The starting design is a 65-residue minibinder with three helices, set against a DUF4194 domain-containing protein from Gammaproteobacteria. Every structure and binding outcome here is predicted by computer, and none is measured.

Target: MFKQVAEALLSGHFICPTAYPDAYDYLSQPANADKIDAFLKPLDRTLLSLDGEVYYAAYTVVDDSNRGPIREAFAEVRSQLRPVVEWMDMVMTALGQDMPIRARDEIRMTQLLNAIEHEPSLSEQLNRLTQLTLFKTSKTAISEQLSWVLQKLEQSGYLVKPNPQGSLYLATGKIDYLHRIIAFLNDAEALELDKHAANAEDVEQQELFL

Starting binder: GLSEEEKKELIEILKKLFEKAIKKDDEDAILKAWFFFRHVISSERLSDEEIEELKRKIRELEREL

Modelled complex:
């Protein structure tokens, strides 16, 4: 189990009860968490815990060798913020709920597909989602667009399929992580947008480098 | 780990530092502020010594900006 946990953490995965249940159980024992953390330290990393529900590895220092990977991880989260938030808004509208999506929530493709097919505003919203970089596709059928969006969220670690042949997804702890950073990044994105609006051509270049 | 009150205080400081870093177009400061923010919100496993070091590094960034 140690090797599997260490490899997942070094790959940048978020370990939680829904995404990596056996790794999560391993890390829930303090002695095992300490052993993993000790392994990470020589690699300039530490084991972080968000409310005891999500574990991930993070660098302990910003230096010349680590700056690049830190920049890439930051850029990835920034690029995913708007697509994931807009997807959650579509799902909340489709299900008629006020509560945000959280870790462990069930996302049923068949229920979503039915709601979207019966509401032109939702089908248009789904189509707009497929224009965002994370969800970019040329698919035009609603079912194919929805399947693609859910698949991209799974590949990005926000959803997991407990049965690969089924229509059920589970929200992972990465969703909870995103909620915790939204206020921090949202303020930053607003400032970048104001700066980019004043300098329109530089906006595309700065997004590539931030 | 950090108490909820300590987290709130440090997050407010980091938000201001993040804004300053963006306005100065200082990429290293942006990445440090983001880096420290993640450690603050995920501080459950941090020892008292690690928390004091984190606070020291945040104050150092504040002096630089």
């Amino acid at each position: 189990m140690f090797k599997q946990v260490a490899e997942a953490l070094l790959s940048g995965h978020f370990i939680c009860p829904t995404a990596y249940p056996d790794a999560y159980d391993y890390l829930s024992q303090p002695a095992n968490a300490d052993k993993i953390d000790a392994f990470l330290k020589p690699l300039d990393r530490t084991l972080l815990s968000l409310d005891g529900e999500v574990y991930y590895a993070a660098y302990t220092v910003v230096d010349d060798s680590n700056r690049g990977p830190i920049r890439e991880a930051f850029a990835e989260v920034r690029s995913q913020l708007r697509p994931v938030v807009e997807w959650m808004d579509m799902v909340m509208t489709a299900l008629g709920q006020d509560m945000p999506i959280r870790a462990r929530d069930e996302i049923r493709m068949t229920q979503l597909l039915n709601a979207i097919e019966h509401e032109p505003s939702l089908s248009e919203q789904l189509n707009r989602l497929t224009q965002l970089t994370l969800f970019k596709t040329s698919k035009t059928a609603i079912s194919e667009q929805l399947s693609w969006v859910l698949q991209k969220l799974e590949q990005s670690g926000y959803l997991v399929k407990p049965n690969p042949q089924g229509s059920l997804y589970l929200a992972t702890g990465k969703i909870d992580y995103l909620h915790r950073i939204i206020a921090f990044l949202n303020d930053a994105e607003a400032l970048e947008l104001d700066k980019h609006a004043a300098n329109a051509e530089d906006v595309e270049q700065q997004e590539l480098f931030l | 780990g950090l108490s909820e009150e300590e987290k709130k205080e440090l997050i407010e400081i980091l938000k201001k530092l993040f804004e300053k870093a963006i306005k100065k177009d200082d990429e290293d400061a942006i990445l440090k502020a983001w880096f420290f923010f993640r450690h603050v919100i995920s501080s459950e496993r941090l020892s008292d010594e690690e928390i004091e070091e984190l606070k020291r590094k945040i104050r150092e960034l504040e002096r630089e900006l």

The binder's second helix supplies much of the interface. Its Trp34, along with Phe18 from the first helix, rests on a hydrophobic patch around target Phe74 and Phe184. Further along, binder His39 and Ser42 meet the target's strands near Leu48 and Tyr56, while salt bridges dot the edges. Each round makes one or more swaps in the best binder so far, called the reference.

What's the verdict on p.Arg38Trp with p.Glu44His?

Prediction: Unfavourable, with weaker binding. Binder Arg38, in the second helix, only grazes the target, whereas tryptophan lies against target Tyr56, Tyr177 and Ile181. In the following loop, histidine loses Glu44's hydrogen bonds to target Ser49 and Gly52. Either swap could be responsible, and both are dropped.

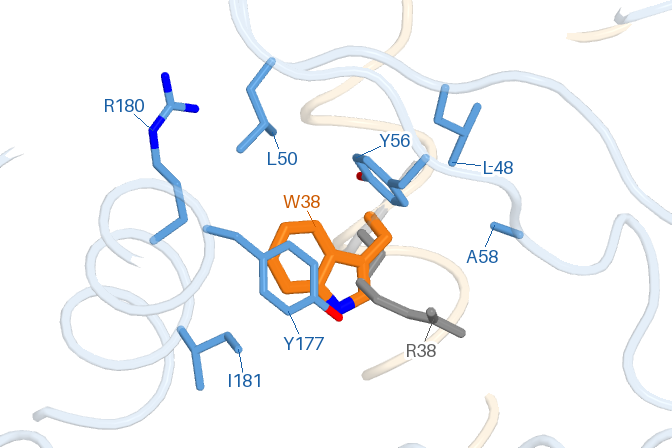
The p.Arg38Trp swap near target Tyr56, Tyr177 and Ile181, with the old side chain gray, the new one orange and target residues blue. These views use one predicted model apiece and draw its polar contacts as dashes; the text goes by what most predictions agree on, which may be fewer bonds.

What happens to affinity when p.His39Trp is introduced?

Prediction: Affinity holds steady. At this second-helix position, tryptophan keeps histidine's contact with target Leu48 and its hydrogen bond to the Tyr59 backbone, and also reaches Thr46 and Thr60. The larger ring brings no evident benefit, so the reference stays.

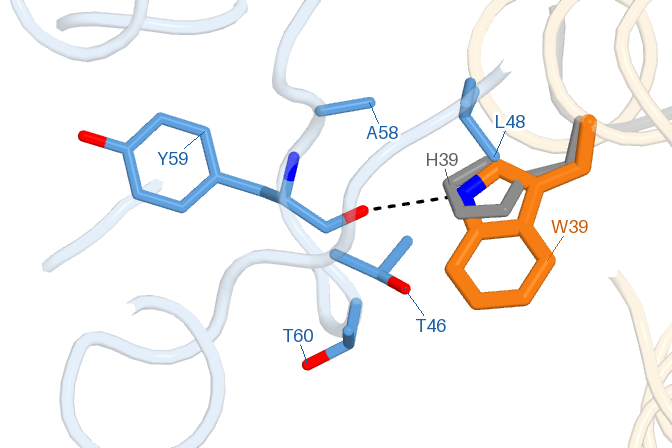
The p.His39Trp swap beside target Thr46, Leu48, Tyr59 and Thr60.

Does the binder gain or lose affinity with p.His39Gln and p.Lys57Arg?

Prediction: It gains affinity. Binder Gln39 still touches target Leu48 but gives up the bond to Tyr59. In the binder's third helix, Lys57 hardly reaches target Thr60, while arginine hydrogen-bonds to that residue's backbone. Arginine's longer reach may help, though the gain belongs to the pair. Both swaps enter the reference.

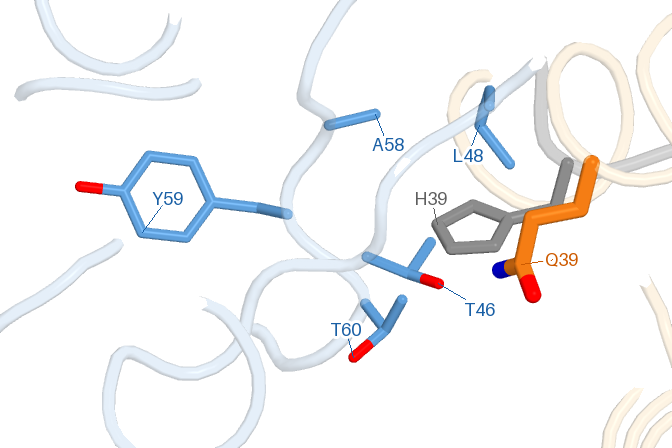
The p.His39Gln swap beside target Leu48, Tyr59 and Thr60.

Is it fair to say that p.Phe18Tyr outperforms the reference?

Prediction: No, it underperforms. Tyrosine keeps the ring's contacts with target Phe74, Phe184, Leu185 and Ala188 and adds a hydrogen bond to Glu189, but binder Trp34 loses touch with target Phe184. A hydroxyl may be costly in such oily surroundings, or may unsettle the neighbouring rings. Phe18 stays.

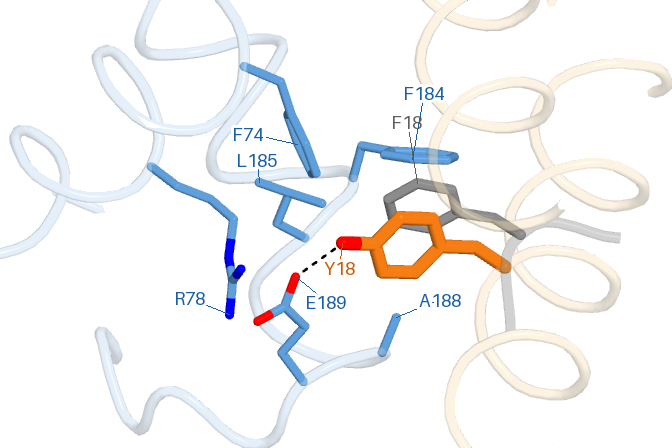
The p.Phe18Tyr swap among target Phe74, Phe184, Leu185, Ala188 and Glu189.

Does p.Trp34Phe disrupt the binder's association with the target?

Prediction: Yes, association is weakened. Binder Trp34 spans target Phe74, Ile181, Phe184 and Leu185, while phenylalanine reaches only Phe74 and Ile181. A single ring seems too small to cover this patch, and the reference keeps its tryptophan.

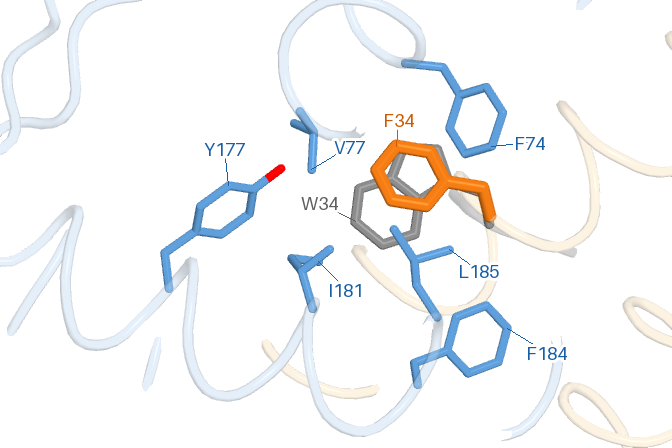
The p.Trp34Phe swap facing target Phe74, Ile181, Phe184 and Leu185.

Does p.Ser42Met leave binding intact?

Prediction: No, it impairs binding. At the end of the binder's second helix, Ser42 touches target Leu48 and hydrogen-bonds to Tyr56. Methionine loses that bond, although it adds contacts with target Leu50 and Tyr177 and a backbone bond to Ser49. Its bulk may crowd the strands more than it complements them, and the swap is discarded.

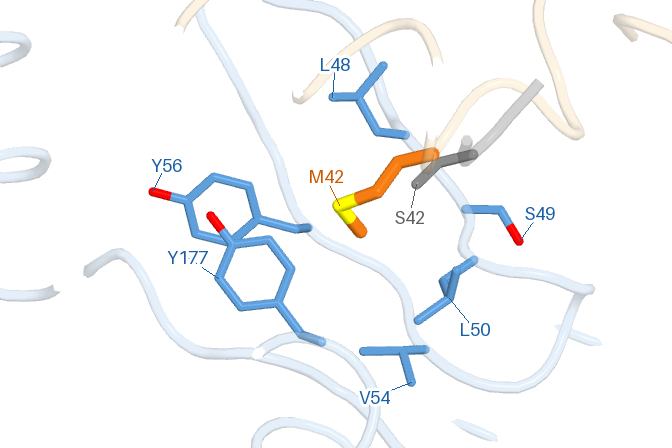
The p.Ser42Met swap near target Leu48, Ser49, Leu50, Tyr56 and Tyr177.

What's the verdict on p.Trp34Ala with p.Ser42Val?

Prediction: Unfavourable, with far weaker binding. The variant cannot be placed reliably on the target, so its contacts are unknown. Alanine removes the large ring from the hydrophobic patch, and valine replaces the serine that bonds to target Tyr56 with a branched side chain. Both could plausibly hurt, and neither is kept.

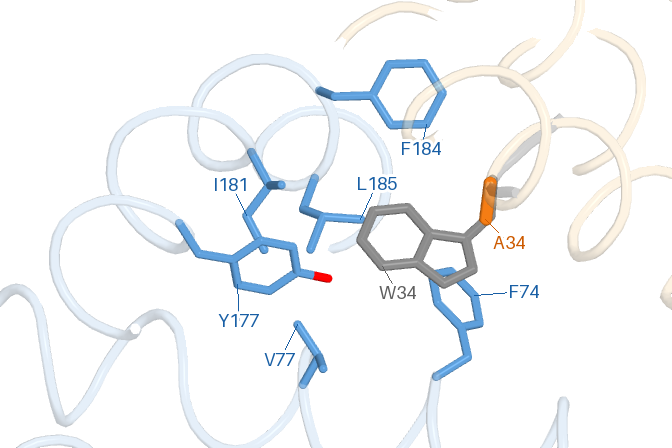
The p.Trp34Ala swap, with the variant laid onto the reference's pose, near target Phe74, Ile181, Phe184 and Leu185.

What happens to affinity with p.Phe35Thr?

Prediction: Affinity rises. Midway along the second helix, binder Phe35 lies along target Tyr59, Thr60, Val61 and Val62. Threonine keeps all but Tyr59. Meanwhile, binder Leu31 and Lys32 gain contact with target Val62, and binder Gln39 bonds to the target's Thr60 backbone. The smaller side chain probably lets its neighbours settle against this loop. Thr35 joins the reference.

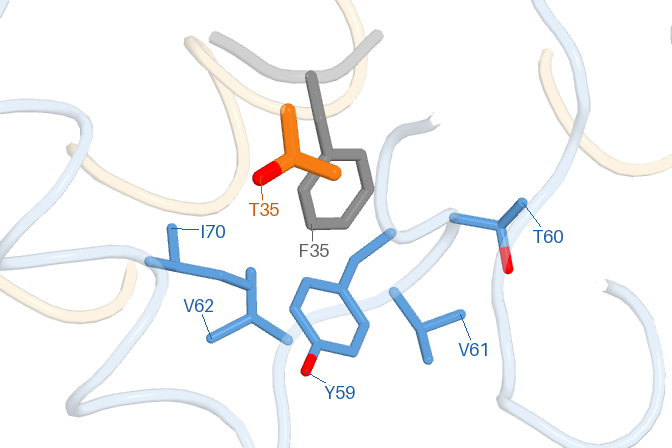
The p.Phe35Thr swap alongside target Tyr59, Thr60, Val61 and Val62.

Does p.Glu50Asp gain or lose affinity compared with the reference?

Prediction: Neither; affinity is conserved. The shorter acid in the binder's third helix retains the salt bridge to target Lys41 and no longer sits close to the like-charged target Asp37. Easing that repulsion apparently matters little, so Glu50 remains.

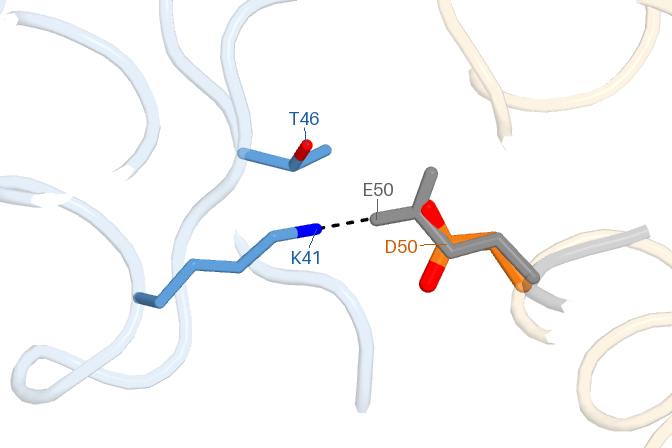
The p.Glu50Asp swap near target Lys41 and Thr46.

Is it fair to say that p.Ser42Gly outperforms the reference?

Prediction: Yes, it binds better. Glycine gives up serine's packing against target Leu48 and Tyr56, but keeps the backbone bond to Ser49 and bonds to Tyr56 through its own backbone. Nearby, binder Arg38 gains a hydrogen bond to target Tyr177, and binder Gln39 gains one to the target's Tyr59 backbone. Removing the side chain may let the helix sit more snugly on the strands. Gly42 is carried forward.

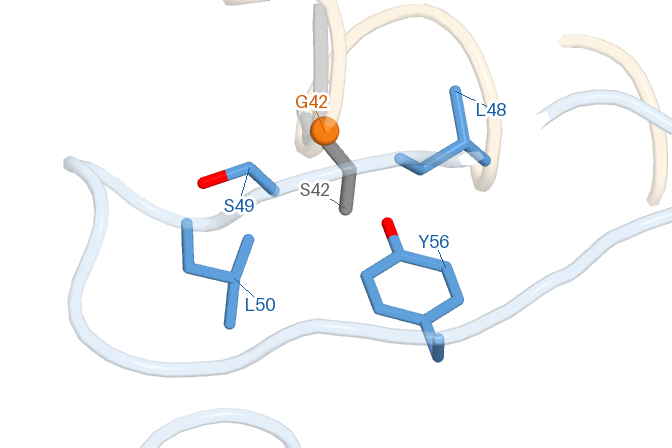
The p.Ser42Gly swap against target Leu48, Ser49, Leu50 and Tyr56.

Does p.Gln39His disrupt association with the target?

Prediction: No, association is essentially unaffected. Binder Gln39 bonds to the backbone of target Tyr59 and Thr60. Restoring histidine keeps the Tyr59 bond and trades Thr60 for contact with target Thr46 and Leu48. The exchange looks about even, suggesting that glutamine is not essential here, though it stays in the reference.

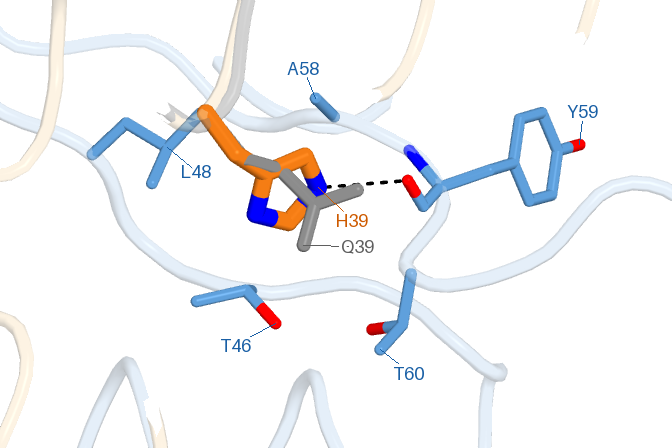
The p.Gln39His swap beside target Thr46, Leu48, Tyr59 and Thr60.

Does p.Glu44Tyr leave binding intact?

Prediction: Yes, essentially untouched. From the binder's loop, Glu44 hydrogen-bonds to target Ser49 and the backbone of Asp51 and Gly52. Tyrosine rests against the same residues without those bonds. Ring packing may compensate, or the bonds may be worth little where water competes for them. The reference is unchanged.

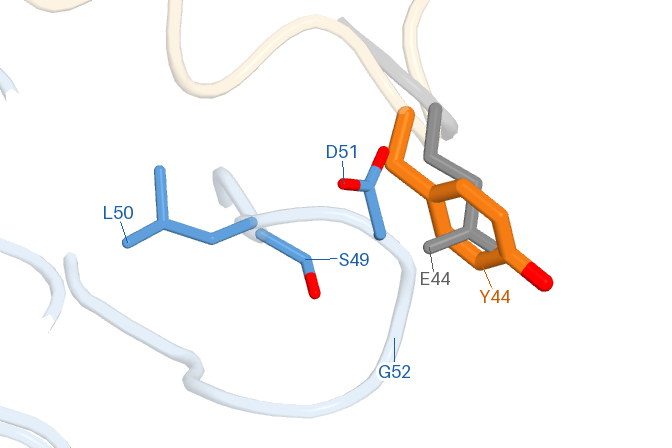
The p.Glu44Tyr swap next to target Ser49, Asp51 and Gly52.

What's the verdict on p.Phe36His with p.Gly42Val?

Prediction: Unfavourable, with far weaker binding. In the second helix, binder Phe36 only brushes target Thr60, and histidine makes no lasting contact. Valine presses on target Leu48, Ser49, Leu50 and Tyr56, while the bonds from binder Gln39 to target Tyr59 and from binder Glu44 to target Ser49 disappear. Valine could be acting as a wedge, but this round cannot separate the swaps. Both are dropped.

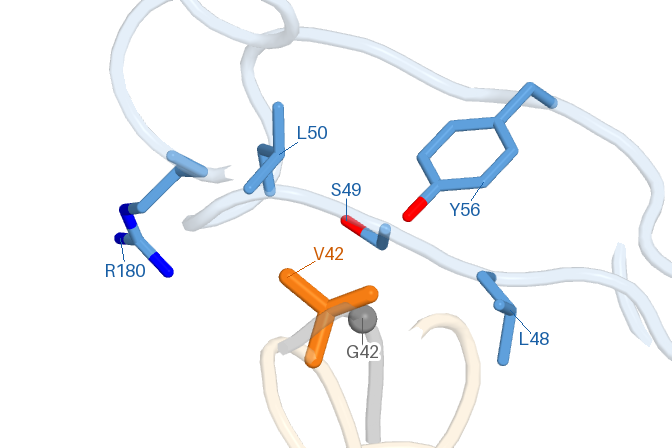
The p.Gly42Val swap against target Leu48, Ser49, Leu50 and Tyr56.

What happens to affinity when p.Arg57Gln is introduced?

Prediction: Affinity holds steady. In the current reference, binder Arg57 leans on target Val61, whereas glutamine hydrogen-bonds to the Thr60 backbone. A positive charge therefore seems unnecessary at this third-helix position. With nothing gained, Arg57 stays.

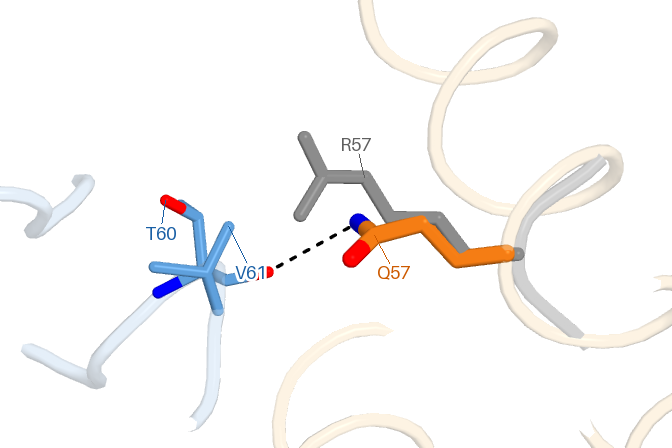
The p.Arg57Gln swap near target Thr60 and Val61.

Does the binder gain or lose affinity with p.Glu44Asp?

Prediction: Neither; affinity is conserved. Aspartate preserves the binder loop's hydrogen bonds to target Ser49, Asp51 and Gly52, although its charge lies close to that of Asp51. As with tyrosine, the position appears accommodating, and the reference keeps Glu44.

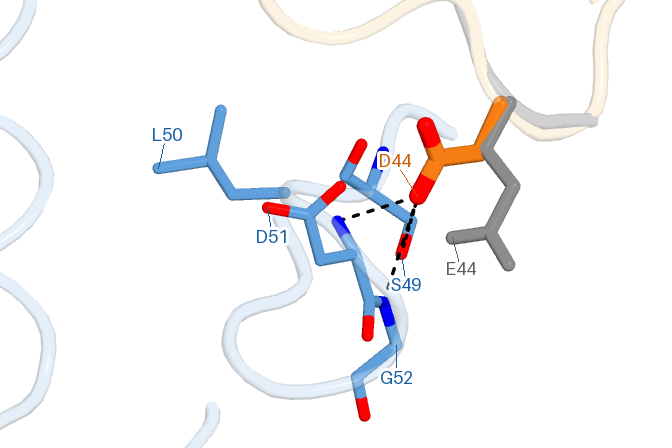
The p.Glu44Asp swap next to target Ser49, Asp51 and Gly52.

Is it fair to say that p.Gly42Ile outperforms the reference?

Prediction: No, it underperforms by a wide margin. Where glycine makes only backbone bonds, isoleucine puts a branched side chain against target Leu48, Ser49, Leu50 and Tyr56. Glycine's bonds vanish, as do those from binder Arg38 to target Tyr56 and from binder Gln39 to target Tyr59. This lone swap supports the idea that bulk here holds the helix off the strands. Gly42 stays.

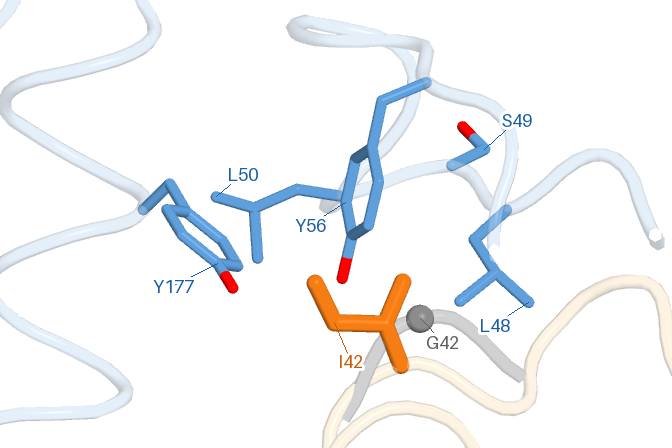
The p.Gly42Ile swap against target Leu48, Ser49, Leu50 and Tyr56.

Does p.Phe18Leu disrupt association with the target?

Prediction: No, association is about the same. Leucine in the binder's first helix keeps contact with target Phe184 but no longer reaches Phe74 or Ala188. Set beside the tyrosine result, this suggests that staying nonpolar matters more here than having a ring. The reference retains Phe18.

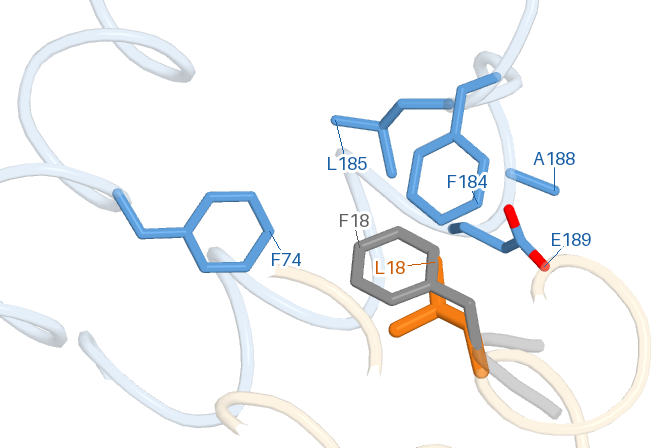
The p.Phe18Leu swap among target Phe74, Phe184 and Ala188.

Do p.Leu14Trp and p.Trp34Met leave binding intact?

Prediction: No, together they impair it. Binder Leu14, in the first helix, touches target Phe184, while tryptophan there finds no stable partner. Of the broad patch under binder Trp34, methionine reaches only target Phe74, and binder Phe18 also loses target Phe74 and Phe184. The hydrophobic cluster seems to loosen, although neither swap can be blamed alone. Both are discarded.

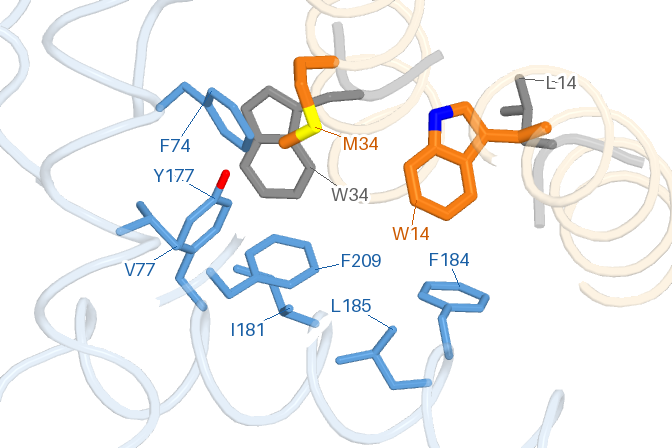
The p.Trp34Met and p.Leu14Trp swaps with target Phe74, Val77, Ile181, Phe184 and Leu185.

The best design overall carries p.Phe35Thr, p.His39Gln, p.Ser42Gly and p.Lys57Arg. It is predicted to bind far better than the starting design, and its interface is modelled with confidence.

Final binder: GLSEEEKKELIEILKKLFEKAIKKDDEDAILKAWTFFRQVIGSERLSDEEIEELKRRIRELEREL

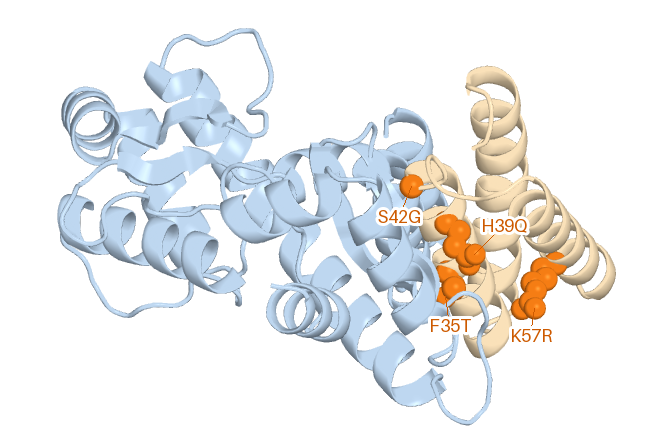
The whole final complex, with the target pale blue, the binder pale orange and the side chains that differ from the start as orange spheres.

So what does this target want from a binder? On its helical patch around Phe74, Ile181, Phe184 and Leu185, the predictions favour tryptophan at binder position 34, backed by a nonpolar phenylalanine or leucine at 18. Along the target's strands and the adjoining loop, they favour small residues: glycine at binder position 42, whose backbone bonds to target Ser49 and Tyr56, and threonine over phenylalanine at binder position 35, beside target Val62.

Elsewhere on the binder, the predictions allow more freedom. Position 39 accepts glutamine, histidine or tryptophan, each able to bond to the target's backbone. Position 44 takes either acid or tyrosine, 50 takes either acid opposite target Lys41, and 57 takes arginine or glutamine.

The binder changes that the predictions discourage are shrinking Trp34, adding a hydroxyl to Phe18 and putting bulk at position 42, especially a side chain that branches close to the backbone. Extra contacts from one residue do not ensure better predicted binding, and a smaller side chain can do more if it lets its neighbours reach the target.